Engineer: What surface does the binder cover on this target, translation initiation factor 1A from Candidatus Marsarchaeota group 2?

Target sequence: MVEANTPSDKELRKPAEGELLGVIIQLVGYDRAKVRCSDYKVRVCRIPGRMKKKIWLRENDIVLVAPWDFQSDTRGDIVYKYEKDEVRKLKSLGIQLPE

Starting binder: QRRRGRRLLLRNMRRLVEAIRRGATRSEMQRQFVEGEEYLIRNGVSPELLMRFDRFYNRLDDRYFDGFEEEEEEEEEEEEDEELLEELDQ

In silico complex, binder last:
């Protein structure tokens, strides 16, 4: 039996409870993005400071969204960006990506 | 007109700070931000000042709810906001 473990393979980030997959459909300036989420709702999402320092977001990026407690159907935070190889892994696992 | 927009911005920034000092929850801060944003829009505040309000709120949320402090480079805007808040007290 052979099991391949590599240190470079970070576990693929998956939605935690309450988090949704989303696709950025529009950048709306100022640290905000419209995201179509896996529950079929479009949210205006805040980009937290720790993400802004590390990550450049673009239209069609696949992200994780944490809906706000206030106006949870229309507001949220972007909490993770999937890179191209990670998106491939999501697809290979049969995970339905937002369109 | 510019002076009025700045004054409205500063009042709404102060309202957020006062809420934080009273121990507001993250959900209450989200509500205060949305109401402040809507107020500024209704009163014709420029996109530039709306962007300042948005960034100010983000700094508060980062600091008080995410435990994230801004790097030195963003301290300049924080200092500008502080100067503007002092102007309102005049």
């Amino acid at each position: 039996m052979v099991e391949a473990n590599t240190p470079s393979d970070k576990e693929l980030r998956k939605p935690a409870e309450g988090e949704l997959l989303g696709v950025i459909i529009q950048l709306v300036g100022y640290d905000r993005a419209k995201v179509r989420c896996s529950d079929y709702k479009v949210r205006v999402c805040r980009i937290p400071g720790r993400m802004k320092k590390k990550i450049w977001l673009r239209e069609n990026d696949i992200v994780l969204v944490a809906p706000w407690d206030f106006q949870s159907d229309t507001r949220g935070d972007i909490v993770y960006k999937y890179e191209k190889d990670e998106v491939r892994k999501l697809k290979s696992l049969g995970i339905q990506l937002p369109e | 007109q510019r002076r009025r927009g700045r004054r409205l911005l500063l009042r709404n920034m102060r309202r957020l700070v006062e809420a934080i000092r009273r121990g507001a929850t993250r959900s209450e801060m989200q509500r205060q931000f949305v109401e402040g944003e809507e107020y500024l829009i209704r009163n014709g505040v420029s996109p530039e000042l709306l962007m300042r309000f948005d960034r100010f709120y983000n700094r508060l949320d980062d600091r008080y709810f995410d435990g994230f402090e801004e790097e030195e480079e963003e301290e300049e805007e924080e200092e500008e906001d502080e100067e503007l808040l002092e102007e309102l007290d005049q």

Analyst: It covers a basic stretch, including the target's R32, R46, R50 and K53, and an aromatic loop carrying W68 and F70. The binder meets them with its second and third helices and the following loop. All structures and outcomes here are computed, with no experimental check.

Engineer: Take the binder's D to R at position 61, D to L at 62 and F to L at 68. Both aspartates pair with the target's R46, and the phenylalanine rests on G49, R50 and K53.

Analyst: That variant scores far below the parent, the best design so far, and has no reliable placement. Removing two acids and adding a positive charge near R46 may be responsible.

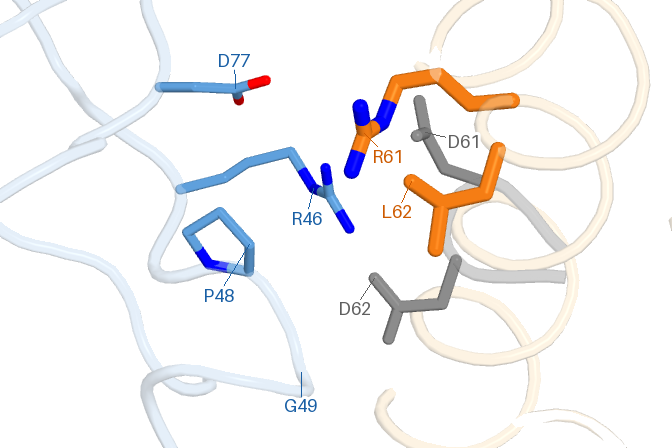
D to R at 61 and D to L at 62 near target R46, G49 and D77, with old side chains gray, new ones orange and target residues blue. Dashes in these pictures mark polar contacts in a single prediction; a bond that most other predictions lack is treated as absent in the text.

Engineer: What about Q to E at position 30 with N to D at 58? The glutamine touches the target's W68 and hydrogen-bonds to the D69 and F70 backbone, while the asparagine lies against R46.

Analyst: The pair ranks far worse. The binding geometry is uncertain, so contacts offer no explanation.

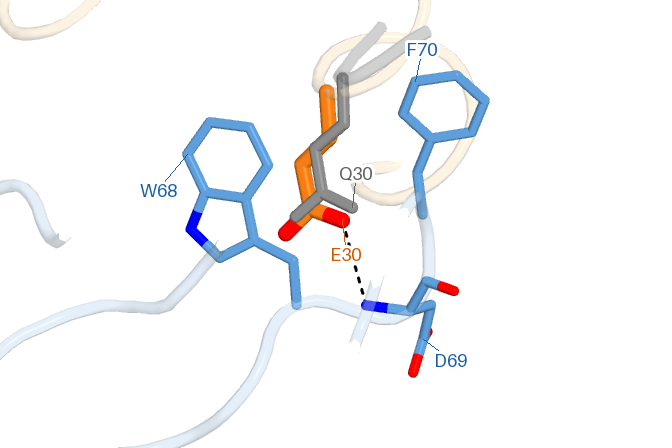
Q to E at 30 beside target W68, D69 and F70.

Engineer: Suppose that glutamine changes instead by Q to F at position 30, with D to Q at 61, the partner of the target's R46.

Analyst: This is predicted to impair binding severely, with no dependable pose. Phenylalanine's side chain cannot hydrogen-bond, which may contribute.

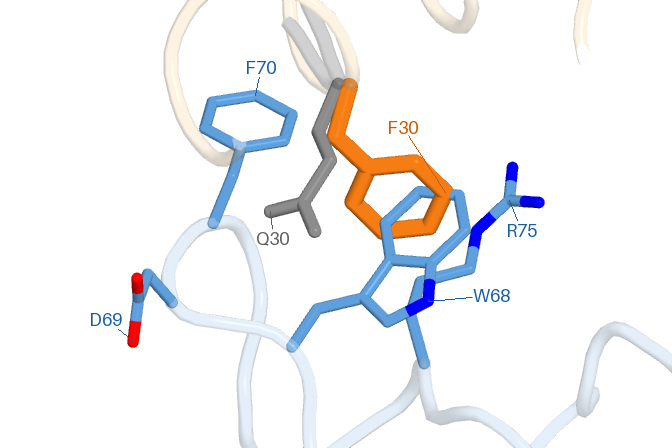
Q to F at 30, overlaid on the parent's pose, with target W68, D69, F70 and R75.

Engineer: And Q to D at position 30, with D to E at 66, which pairs with the target's R46 and R50?

Analyst: It scores below the parent. The binder's D30 keeps W68 and pairs with R46 but loses the backbone hydrogen bonds, perhaps being too short, while E66 keeps only R50. The binder's D62 also loses its salt bridge to R46.

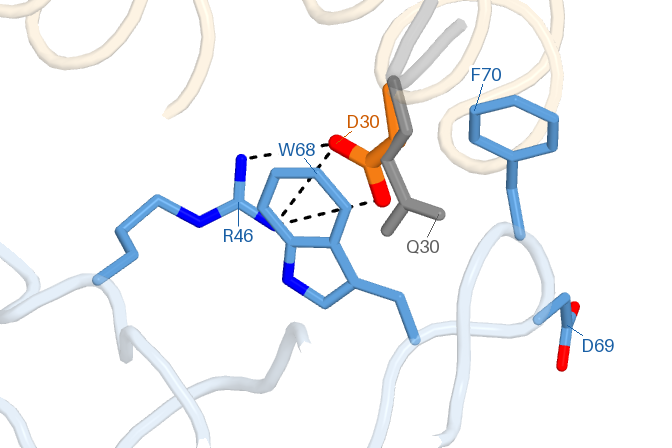
Q to D at 30 with target R46, W68, D69 and F70.

Engineer: Next is V to A at position 34, E to D at 48 and E to Q at 74. Only the valine has steady target contacts, with F70 and Q71.

Analyst: The variant is expected to reduce affinity. Alanine retains F70 but not Q71, so thinner packing is a possible cause. The other two positions still make no lasting contact.

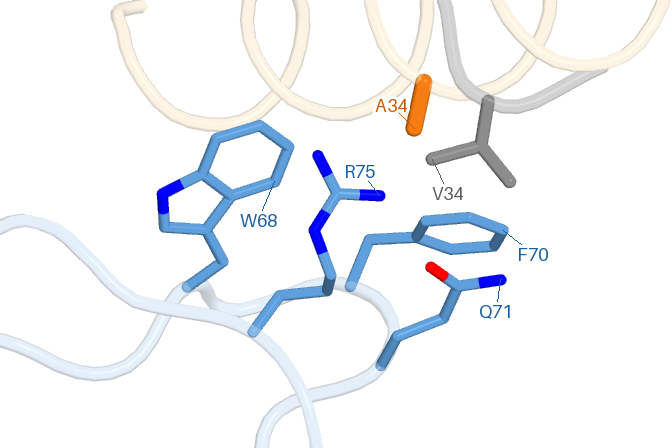
V to A at 34 among target W68, F70, Q71 and R75.

Engineer: How about D to M at position 61 and F to Y at 68? The old residues meet the target's R46 and its G49, R50 and K53 patch, respectively.

Analyst: This ranks better and becomes the parent. Tyrosine keeps the ring's contacts, methionine only grazes R46, and the binder's E71 now touches K53. The salt bridge from 61 appears dispensable, though either substitution could supply the gain.

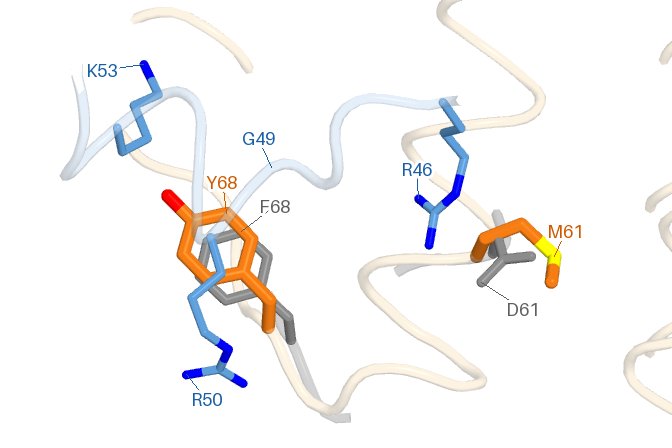
F to Y at 68 and D to M at 61 with target R46, G49, R50 and K53.

Engineer: Then consider Y to V at position 68, on that same patch, with R to E at 15, which has no stable target contact.

Analyst: The score falls far below the parent's. Valine reaches only the target's R50, and E15 stays off the interface. A small branched side chain probably cannot cover the patch as a ring does.

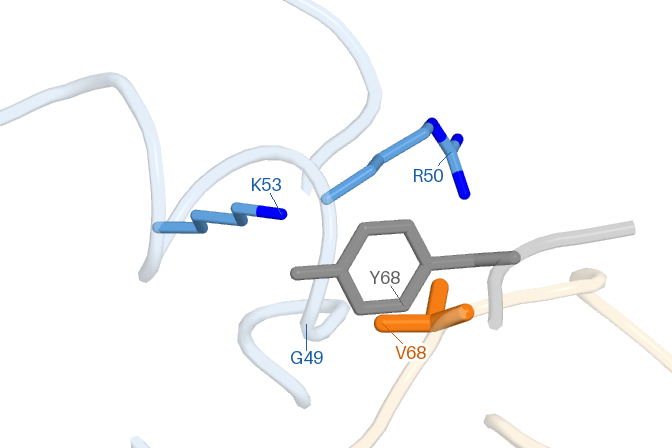
Y to V at 68 facing target G49, R50 and K53.

Engineer: What of Y to E at position 68, with E to Q at 74? Both old residues touch the target's K53 in this parent.

Analyst: These are predicted to impair binding. The binder's E68 touches R50 and forms a salt bridge with K53, but loses G49, and Q74 lets go of the target. Charge pairing seems not to repay the lost packing.

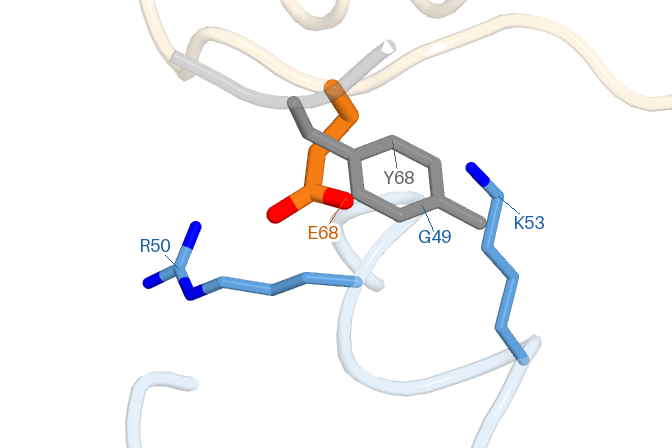
Y to E at 68 facing target G49, R50 and K53.

Engineer: Now take Q to E at position 30 with D to I at 54. Here the glutamine touches the target's W68 and bonds to the D69 backbone, and the aspartate pairs with R32.

Analyst: Together they are expected to enhance affinity, and both carry forward. The binder's E30 keeps its contacts and adds a bond to the F70 backbone, while I54 packs against R32, whose long stem can accommodate a nonpolar neighbor. E30 also appeared in a much poorer variant, so its effect probably depends on context.

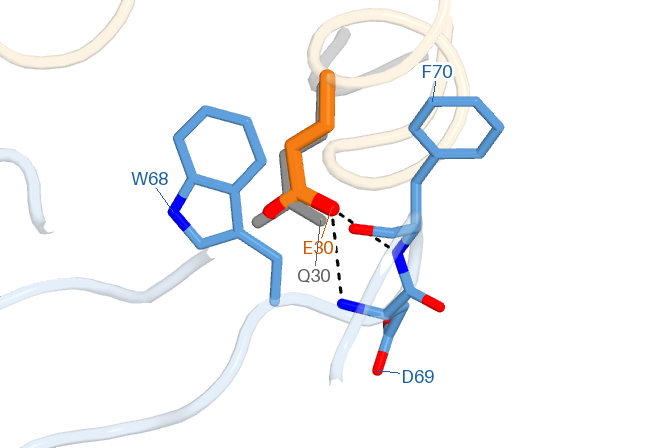
Q to E at 30 against target W68, D69 and F70.

Engineer: What happens with R to Y at position 31 and R to N at 55? Those arginines lie against the target's F70 and D31, respectively.

Analyst: The variant ranks worse. Tyrosine still meets F70, but asparagine hardly reaches D31. Losing a long, positive side chain beside that acid may be the cost.

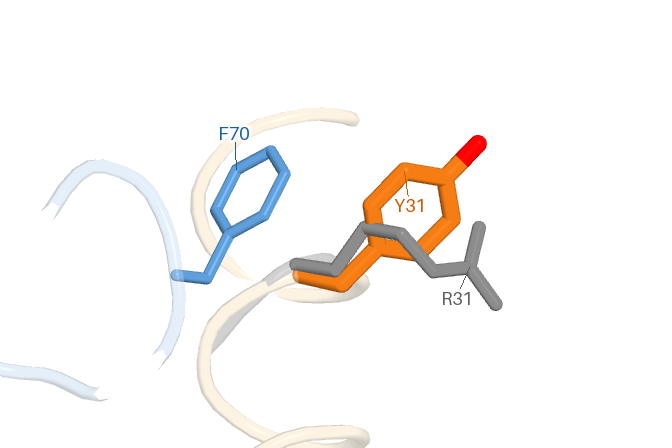
R to Y at 31 beside target F70.

Engineer: Consider N to T at position 58 and D to I at 62. Both old residues contact the target's R46, and the aspartate also bonds to the G49 backbone.

Analyst: A large reduction in affinity is predicted, and the pose is unreliable. Isoleucine can make neither of the aspartate's polar interactions, a plausible cause.

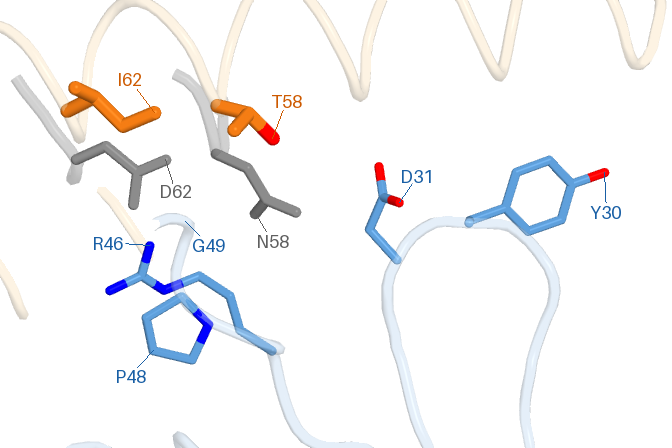
N to T at 58 and D to I at 62, overlaid on the parent's pose, near target D31, R46 and G49.

Engineer: And F to E at position 33, I to L at 54 and E to W at 74? The first touches the target's W68, the second R32, and the third nothing consistently.

Analyst: It scores about level with the parent, which stays. The binder's E33 trades W68 for salt bridges with R32 and R75, while its E37 loses R32, so the changes may cancel. L54 still packs against R32, and W74 finds no steady partner.

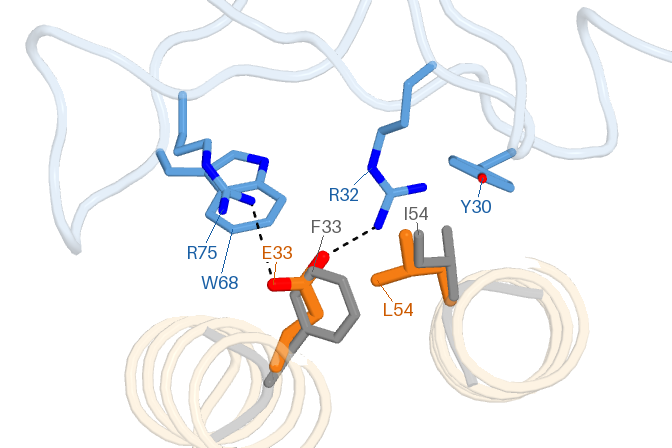
F to E at 33 and I to L at 54 with target Y30, R32, W68 and R75.

Engineer: What about D to E at positions 62 and 66, plus Y to A at 68? The acids pair with the target's R46 and bond to the backbone at G49 and R50, where the tyrosine also lies.

Analyst: That ranks far worse, with no trustworthy placement. The charges are preserved, so the longer acids, the missing ring or both may be responsible.

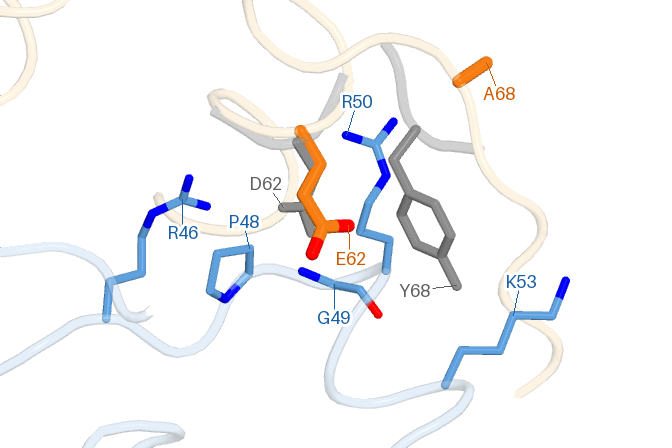
Y to A at 68 and D to E at 62, overlaid on the parent's pose, near target R46, G49, R50 and K53.

Engineer: Take R to H at position 26, E to Q at 38 and D to Y at 62. The arginine pairs with the target's D77 near R46, the glutamate brushes Q71, and the aspartate holds R46 and G49.

Analyst: Binding is predicted to be greatly impaired, and the pose is again uncertain. Every replacement of the binder's D62 shares this result, suggesting that it is an anchor, although none is made alone.

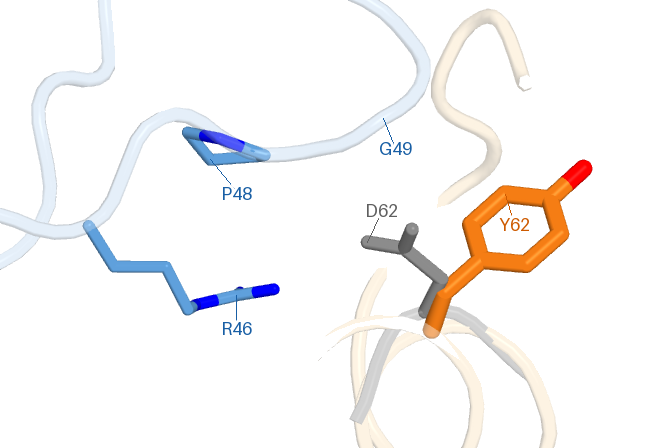
D to Y at 62, overlaid on the parent's pose, with target R46, P48 and G49.

Engineer: How does V to I at position 34 fare with Y to Q at 64? The valine touches the target's F70, and the tyrosine has no lasting target contact.

Analyst: It scores below the parent. Isoleucine reaches W68, F70, Q71 and R75, but the binder's E30 loses its bond to the F70 backbone. The extra bulk may disturb the fit, or Q64, still off the interface, may affect the binder's helix.

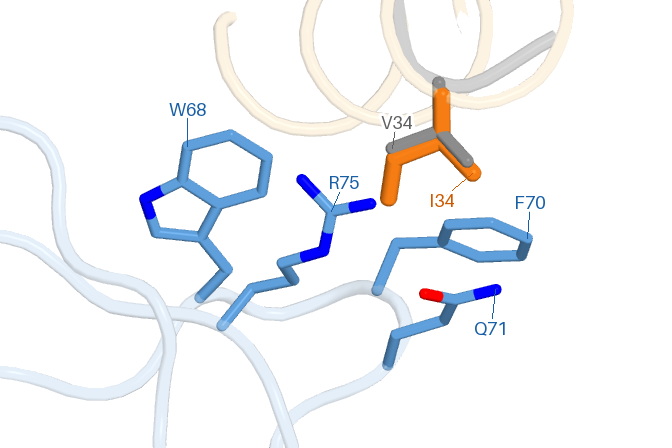
V to I at 34 among target W68, F70, Q71 and R75.

Engineer: And S to R at position 27, N to D at 58 and L to A at 88? The serine touches the target's D69, the asparagine R46, and the leucine nothing steadily.

Analyst: This is predicted to improve binding, and all three are kept. The binder's R27 bonds to the D69 backbone and packs against D69 and F70. D58 bridges R32 and R46, despite the target's acidic D31 nearby, and A88 makes no steady contact. Unlike the earlier D58 variant, this one lacks acids at 54 and 61, which may ease charge crowding, though no substitution is isolated.

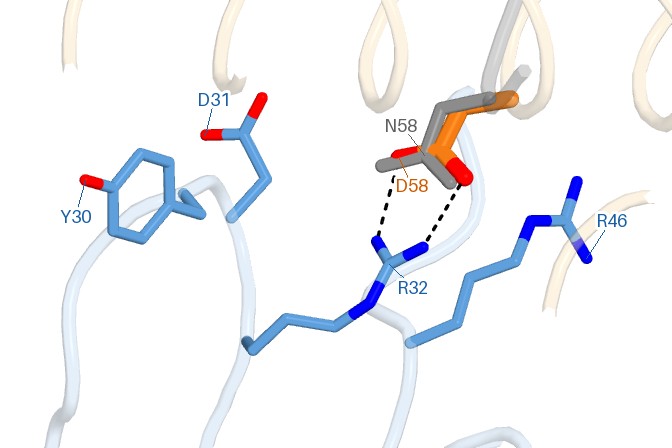
N to D at 58 with target Y30, D31, R32 and R46.

Engineer: Which design is best overall?

Analyst: That last variant, which ranks far better than the start and has a confidently predicted interface. It carries R27, E30, I54, D58, M61, Y68 and A88.

Final binder: QRRRGRRLLLRNMRRLVEAIRRGATRREMERQFVEGEEYLIRNGVSPELLMRFIRFYDRLMDRYFDGYEEEEEEEEEEEEDEELLEEADQ

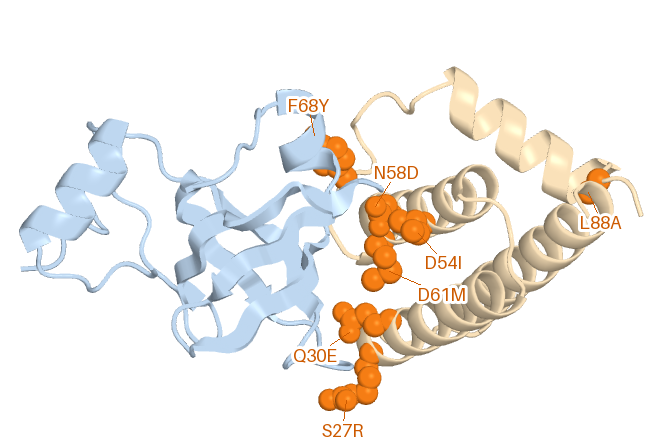
The final complex, with the target pale blue, the binder pale orange and side chains differing from the start as orange spheres.

Engineer: So what does this target want from a binder?

Analyst: The predictions favor short acids at binder positions 58, 62 and 66 around the target's R46, and an aromatic ring at 68 over G49 and R50. The target's W68 to F70 loop suits arginine at 27, a hydrogen-bonding side chain of glutamate's length at 30, and valine at 34. Nonpolar residues at 50, 51 and 54 cover the target's Y30, while the binder's R55 pairs with D31 and its E37 with R75.

They disfavor replacing the binder's D62, removing the ring at 68 or resizing 34, and possibly crowding acids along the third helix. Since substitutions always come in groups, each preference remains an inference.